Nanobody variants against a DUF503 domain-containing protein

The surface covered by this nanobody, on a DUF503 domain-containing protein from Acidobacteriota, consisted mainly of an exposed strand and the helix beside it. It offered backbone groups for hydrogen bonding, some small hydrophobic side chains and a mixture of charges. All structures and binding outcomes here came from computation rather than experiment.

Target sequence: MDVESPLFVAVAEIELHLPGARTLKDKRQDIRSLVERLRHRLTVLVVESDHQELHQRAALAVSAMATDAEAARGTVARALDVVHETFSGVVLDERVKVVQVR

Starting nanobody, numbered sequentially rather than by an antibody scheme: QVQLVESGGGVVQPGRSLRLSCAASGFTISDRLMGWYRQAPGKQRELVASISISGSNTNYADSVKGRFTISRDNSKNTMYLQMNSLKPEDTAVYYCATGGDYENDEYGYWGQGTQVTVSS

Co-folded model of the target and the binder:
């Protein structure tokens, strides 16, 4: 019986508001710290996906790959929890998608 | 077709409670942050409460903190707002919404609203 394991990618998209940031430098410091925490605590890819020019807004995208959809989802869900637990600003939006790529 | 339908509004006396429901169809709420907004006559629409995908993280407007509780039941594809100790200031049309309109208006969904009136 020839059965190939499926392959999944989960992506979480996160919209952030930084009401305490007065400059782009302030925002970049906070976002870098958040990104480093995510990368340190989890095996995920993280990018700032939008609002690079706005000092009080940021968007992040976080992804994880697994051979089980719930495992991939669980990893990005854990990333969302890290954001909620450690980010000093406000989470305006979050969205998760899981895609089977094989 | 995507829809969000609010229910549970009505006219109540101050100090009473109401529970609003938001039933979603055409998409699953389990993958989205969800929120309740309200708009009183002559005022701007404001966020009342939001709830994370996991349900573990909530955010509330200061004016409702301690009185209102947002919750979600993903198995019923439904979000709730429990409103206790209602005040005349809470009088408004209440809307449920996704928080996704920042990037793509196709994902930004709003209900038609349900009226809550708190009369002294």
């Amino acid at each position: 019986m020839d059965v190939e394991s499926p392959l999944f990618v989960a992506v979480a998209e996160i919209e952030l508001h930084l009401p305490g940031a007065r400059t782009l430098k302030d925002k970049r410091q906070d976002i870098r710290s958040l990104v480093e925490r995510l990368r340190h605590r989890l095996t995920v890819l993280v990018v700032e996906s939008d609002h690079q020019e706005l000092h009080q807004r940021a968007a992040l995208a976080v992804s994880a790959m697994a051979t089980d959809a719930e495992a991939a989802r669980g990893t990005v869900a854990r990333a969302l929890d890290v954001v909620h637990e450690t980010f000093s600003g406000v989470v305006l939006d979050e969205r998760v998608k899981v895609v089977q790529v094989r | 077709q995507v829809q969000l339908v609010e229910s549970g509004g009505g006219v109540v006396q101050p100090g009473r409670s109401l529970r609003l429901s938001c039933a979603a169809s055409g998409f699953t709420i389990s993958d989205r942050l969800m929120g309740w907004y309200r708009q009183a006559p002559g005022k701007q629409r404001e966020l009342v409460a939001s709830i994370s995908i996991s349900g573990s993280n909530t955010n509330y407007a200061d004016s409702v903190k301690g009185r209102f509780t947002i919750s979600r039941d993903n198995s019923k594809n439904t979000m709730y707002l429990q409103m206790n100790s209602l005040k005349p200031e809470d009088t408004a049309v209440y809307y449920c919404a996704t928080g996704g309109d920042y990037e793509n208006d196709e994902y930004g969904y709003w209900g038609q609203g349900t009226q809550v009136t708190v009369s002294s």

In the starting model, the binder's CDR1 lay along the strand, with Asp31 and Leu33 making backbone hydrogen bonds to target Val96 and Glu94. In CDR2, Ile53 rested on the same strand, while Ser52 and Asn57 met target His84 on the helix. Tyr102 of CDR3 touched target Asp93.

1. Applied to the starting design, Leu33Asn was predicted to disfavor binding strongly. The leucine had lain against target Asp93 and Glu94, and without it the nanobody could not be placed reliably. A smaller, polar side chain probably gave the backbone pairing too little support.

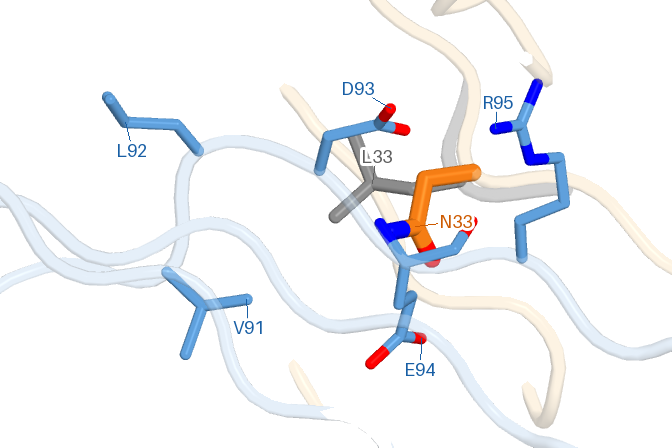
Leu33Asn overlaid on the earlier pose beside target Val91 to Arg95, with the old side chain gray, the new one orange and target residues blue. Each close-up shows one of several predicted models, with close polar atoms joined by dashes; the text counts only contacts that most of the models share.

2. With Leu33Tyr in place, the modelled binder fell far short of the starting design. Again no dependable binding arrangement emerged. Tyrosine has ample nonpolar surface, so its bulk or shape may have been the difficulty.

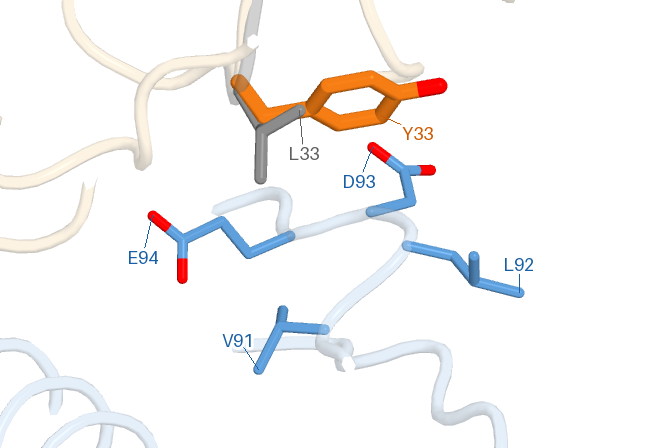
Leu33Tyr overlaid on the earlier pose, beside target Val91 to Glu94.

3. When Asp31Lys + Asn57Phe was applied, predicted binding went down sharply. Asp31 had formed a salt bridge with target Arg73, and Asn57 had touched His84, but the variant had no trustworthy pose. Repulsion between lysine and Arg73 was plausible, although this pair alone could not separate the edits.

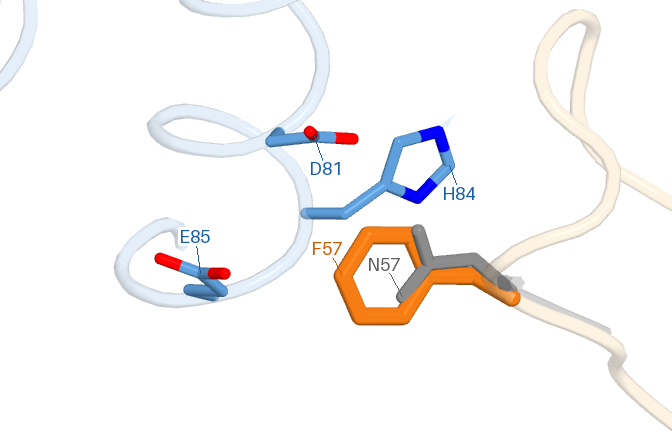
The Asn57Phe edit overlaid on the earlier pose, near target Asp81, His84 and Glu85.

4. Applied alone, Asn57Phe favored predicted binding, and this variant became the running best. Where asparagine had reached only target His84, the ring spread across Asp81, His84 and Glu85, and binder Tyr107 gained contact with target Arg95. Even polar helix residues present carbon surfaces that a flat ring can cover, which probably explained the gain. It also implicated Lys31 in the previous loss.

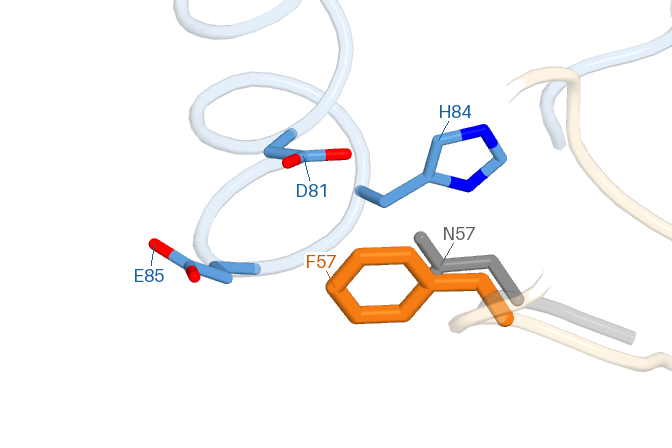
Asn57Phe beside target Asp81, His84 and Glu85.

5. With Asp31Tyr + Tyr102Glu, the binder was predicted to underperform the running best. Tyr31 kept the backbone bond to target Val96 but only leaned on Arg73, without a salt bridge. Tyr102, which by now lay against target Glu15, Arg57 and Leu92, gave way to a glutamate with no lasting contact. Either loss could have mattered.

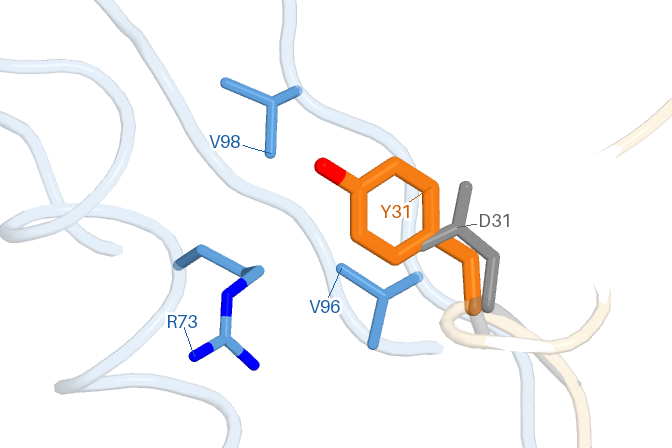
Asp31Tyr with target Arg73, Val96 and Val98.

6. On introducing Asp31Asn + Phe57Leu, computed binding dropped steeply. The pair removed both the charge facing target Arg73 and the ring covering the helix. The resulting complex was too uncertain to show which was missed more.

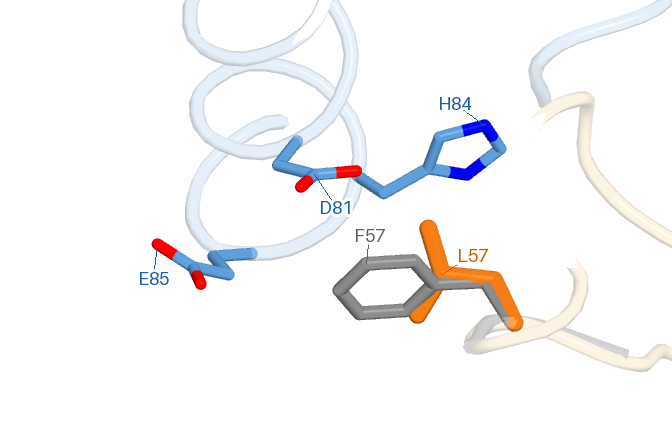
Phe57Leu superimposed on the earlier pose, near target Asp81, His84 and Glu85.

7. Applied to the running best, Leu33Tyr + Phe57Val heavily disfavored predicted binding. The edits replaced residues that had covered the strand and the helix, and no convincing placement remained. Tyr33 had already been damaging alone, so valine's share could not be judged.

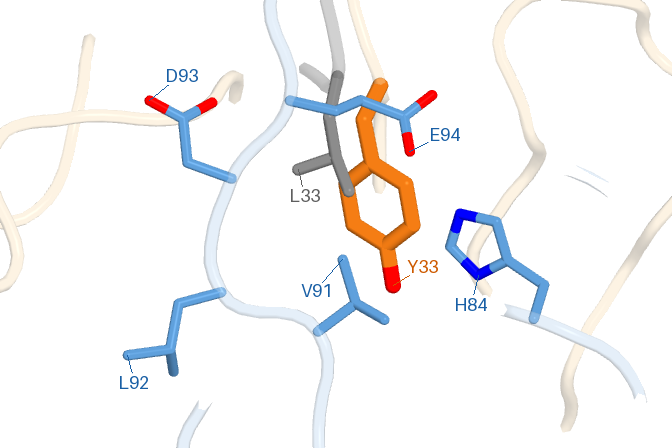
Leu33Tyr with target His84 and Val91 to Glu94.

8. Carrying Ile53Pro, the modelled binder ranked far below the running best. Ile53 had nestled against target Leu80, Glu94, Arg95 and Val96, with a hydrogen bond from its backbone to Glu94. Proline lacks an amide hydrogen and constrains the loop, either of which might explain why the variant found no settled pose.

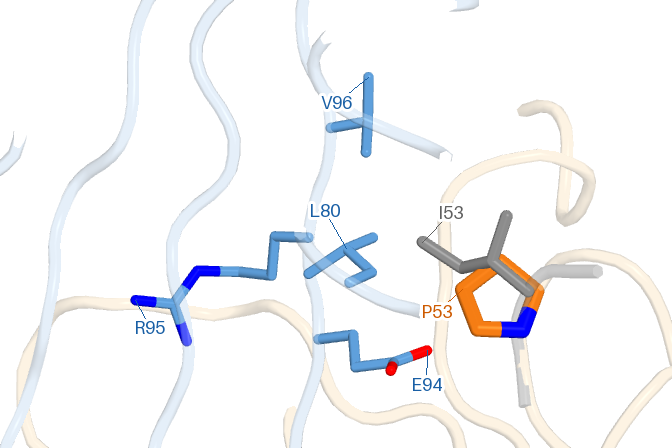
Ile53Pro superimposed on the earlier pose, with target Leu80 and Glu94 to Val96.

9. When Ser52Gly + Phe57Leu was applied, expected binding went down. Gly52 lost serine's contact with target His84 and only grazed Glu94, while Leu57 touched His84 and Val91 but no longer Asp81 or Glu85. Binder Leu33 picked up target Leu92, and Tyr102 left target Arg57. Thinner coverage of the helix was a likely cost, and both edits contributed to that thinning.

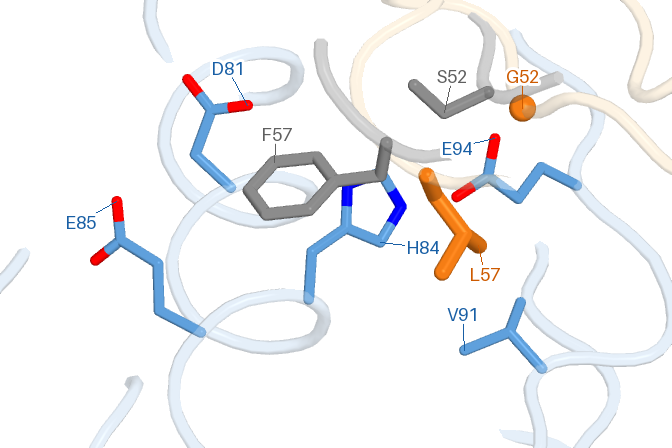
Ser52Gly + Phe57Leu among target Asp81, His84, Glu85, Val91 and Glu94.

10. Ser52His disfavored binding in the prediction. Serine had simply touched target His84, whereas histidine hydrogen-bonded to His84 and Glu94 and reached Val91, and binder Gly100 gained a backbone bond to target Leu92. However, Tyr102 lost target Glu15 and Arg57, and Tyr107 lost Arg95. The larger side chain may have gained its local bonds at the expense of CDR3 packing.

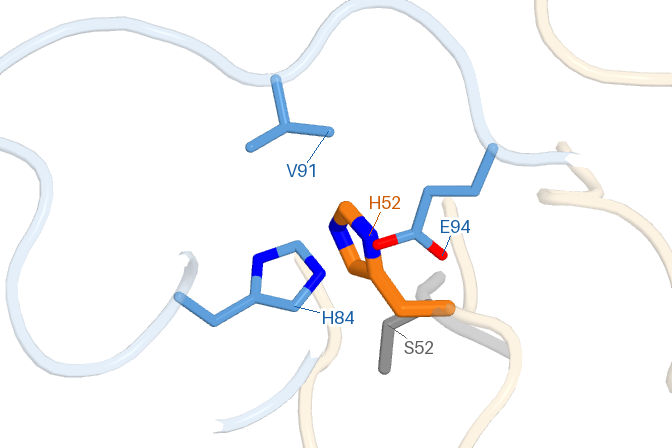
Ser52His with target His84, Val91 and Glu94.

11. With Ser56Lys + Tyr102Arg in place, the binder was predicted to outperform the running best, and both edits were carried forward alongside Phe57. Ser56 in CDR2 had had no steady partner, but lysine formed a salt bridge with target Asp81. Arg102 exchanged tyrosine's packing for salt bridges to target Glu15 and Asp93, while binder Arg32 lost its own bridge to Asp93. Both new charges appeared to suit the acidic surface, though neither was tested alone.

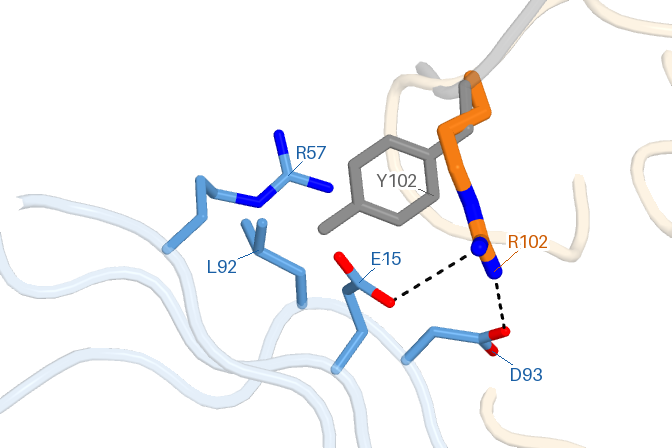
Tyr102Arg with target Glu15, Arg57, Leu92 and Asp93.

12. When Phe57Asn restored the starting residue, computed binding declined. Contact with the target helix at this position shrank from Asp81, His84 and Glu85 to His84 alone. Binder Arg32 regained its bridge to target Asp93, but that apparently did not make up for the ring.

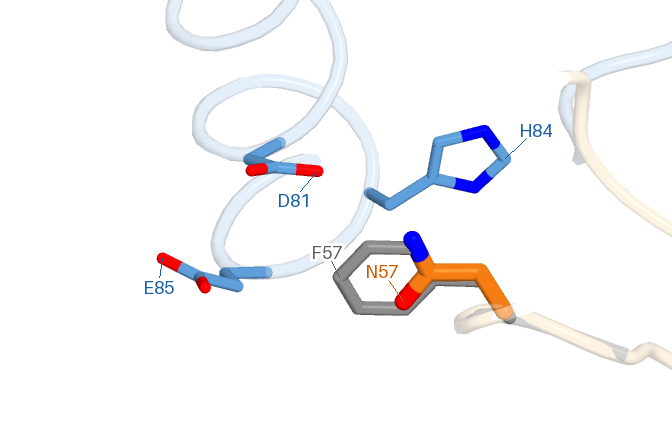
Phe57Asn beside target Asp81, His84 and Glu85.

13. Applied to the running best, Leu33His was predicted to disfavor binding. Histidine retained the backbone pairing with target Glu94 and the contacts with Asp93 and Glu94, but replaced packing against Leu92 with a hydrogen bond to its backbone. Taken with asparagine and tyrosine, this suggested a preference for a medium-sized, nonpolar side chain.

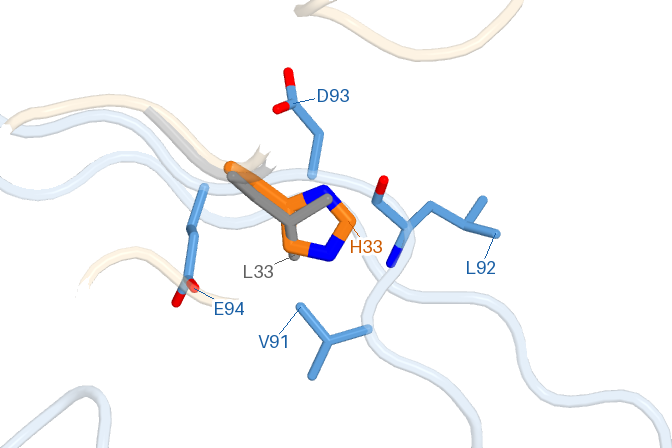
Leu33His beside target Val91 to Glu94.

14. With Phe57Arg, the modelled binder underperformed the running best by a wide margin. Arginine still touched target His84 and made a salt bridge to Glu85, but the ring's broad packing was gone. Binder Lys56 also lost its bridge to target Asp81, and Ser52 came away from His84. A second positive charge next to Lys56 may have unsettled CDR2.

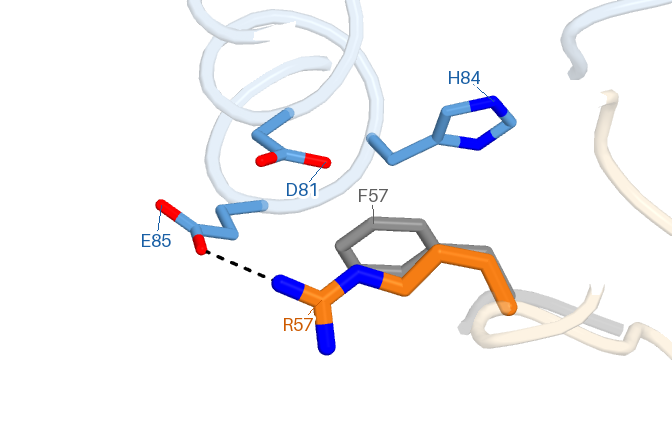
Phe57Arg beside target Asp81, His84 and Glu85.

15. Once Asp31Ser was applied, predicted binding went down. Serine preserved the backbone bond to target Val96 but lost the packing there and the salt bridge to Arg73. Elsewhere, binder Arg102 lost its bridge to target Glu15 as Arg32 gained one to Asp93. The acidic side chain thus seemed to add something beyond backbone pairing.

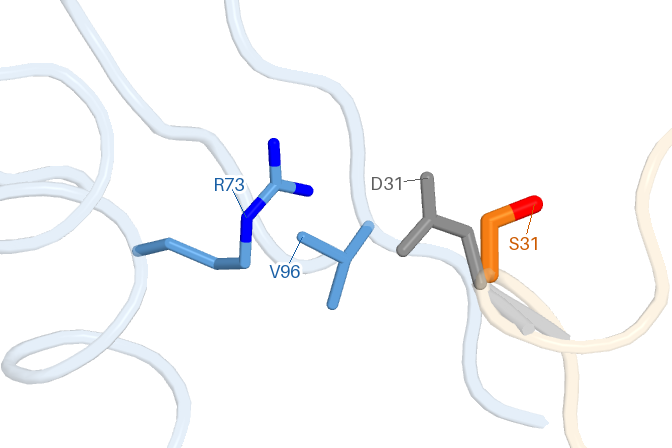
Asp31Ser with target Arg73 and Val96.

16. Arg102Trp disfavored computed binding relative to the running best. Arginine had bridged target Glu15 and Asp93, whereas tryptophan found no consistent partner. This patch appeared to reward positive charge more than aromatic area.

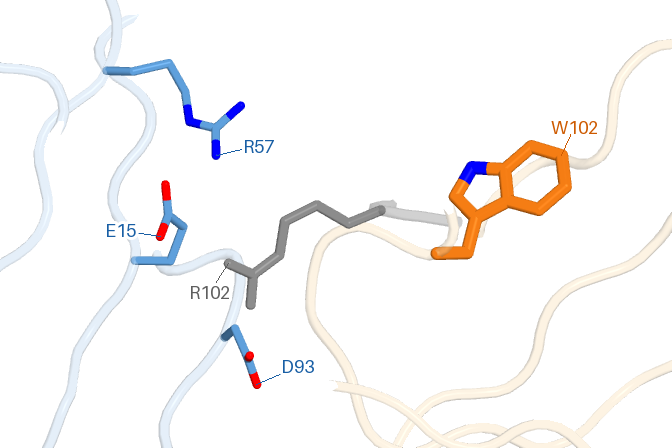
Arg102Trp with target Glu15, Arg57 and Asp93.

17. With Ile53Lys in place, the binder was predicted to do far worse than the running best. Isoleucine had fitted against target Glu94 to Val96, and the lysine variant could not be positioned with confidence. Lysine keeps the amide hydrogen that proline lacks, so the two results together pointed to a need for the branched, hydrophobic side chain itself.

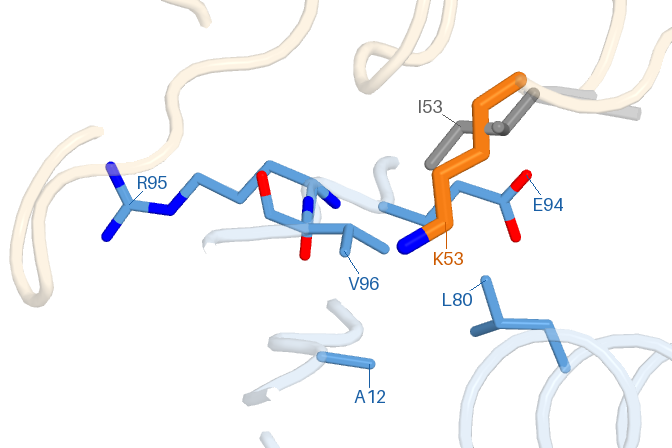
Ile53Lys overlaid on the earlier pose, with target Ala12, Leu80 and Glu94 to Val96.

18. When Asn59Trp was applied, predicted binding went up, and the edit was kept. This CDR2 asparagine had only brushed target Val90, but the indole rested against it, and binder Arg102 added packing against target Glu15. Covering the nonpolar valine probably supplied the benefit.

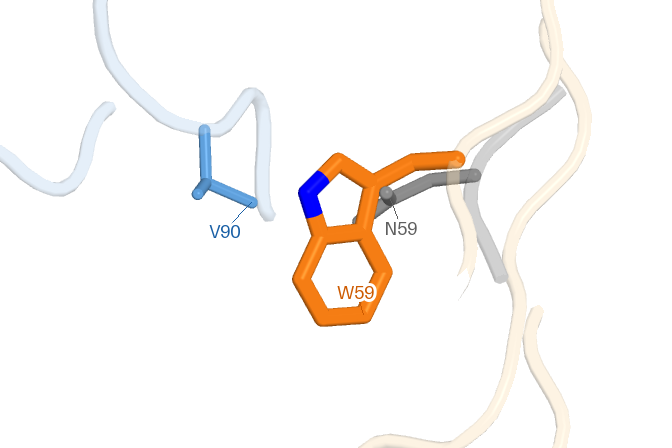
Asn59Trp beside target Val90.

The best design overall carried Ser56Lys + Asn57Phe + Asn59Trp + Tyr102Arg. Its predicted binding was far better than that of the start, and its interface was modelled with confidence.

Final sequence: QVQLVESGGGVVQPGRSLRLSCAASGFTISDRLMGWYRQAPGKQRELVASISISGKFTWYADSVKGRFTISRDNSKNTMYLQMNSLKPEDTAVYYCATGGDRENDEYGYWGQGTQVTVSS

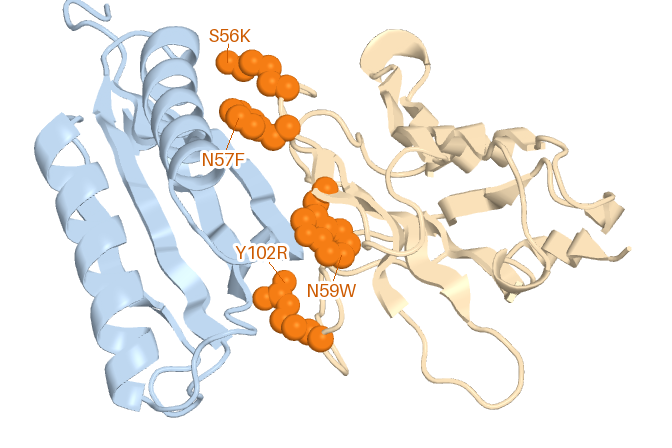
The final complex, with the target pale blue, the binder pale orange and side chains that differ from the start as orange spheres.

Against this target, the predictions favored a binder that paired its backbone with the strand at Glu94 and Val96 and supported that pairing with aliphatic side chains, Leu33 and Ile53. They favored aromatic rings in CDR2, with Phe57 across the target helix around His84 and Trp59 on target Val90, while a small serine suited position 52. The preferred charges each had specific target partners: binder Asp31 with Arg73, Arg102 with Glu15 and Asp93, and Lys56 with Asp81, although the lysine's own contribution was never isolated.

The predictions argued against polar or bulky replacements at binder position 33, proline or lysine at 53, histidine at 52, and giving up the acid at 31, the ring at 57 or the positive charge at 102. An added hydrogen bond or salt bridge was not enough by itself to improve modelled binding, particularly when neighboring contacts were lost with it.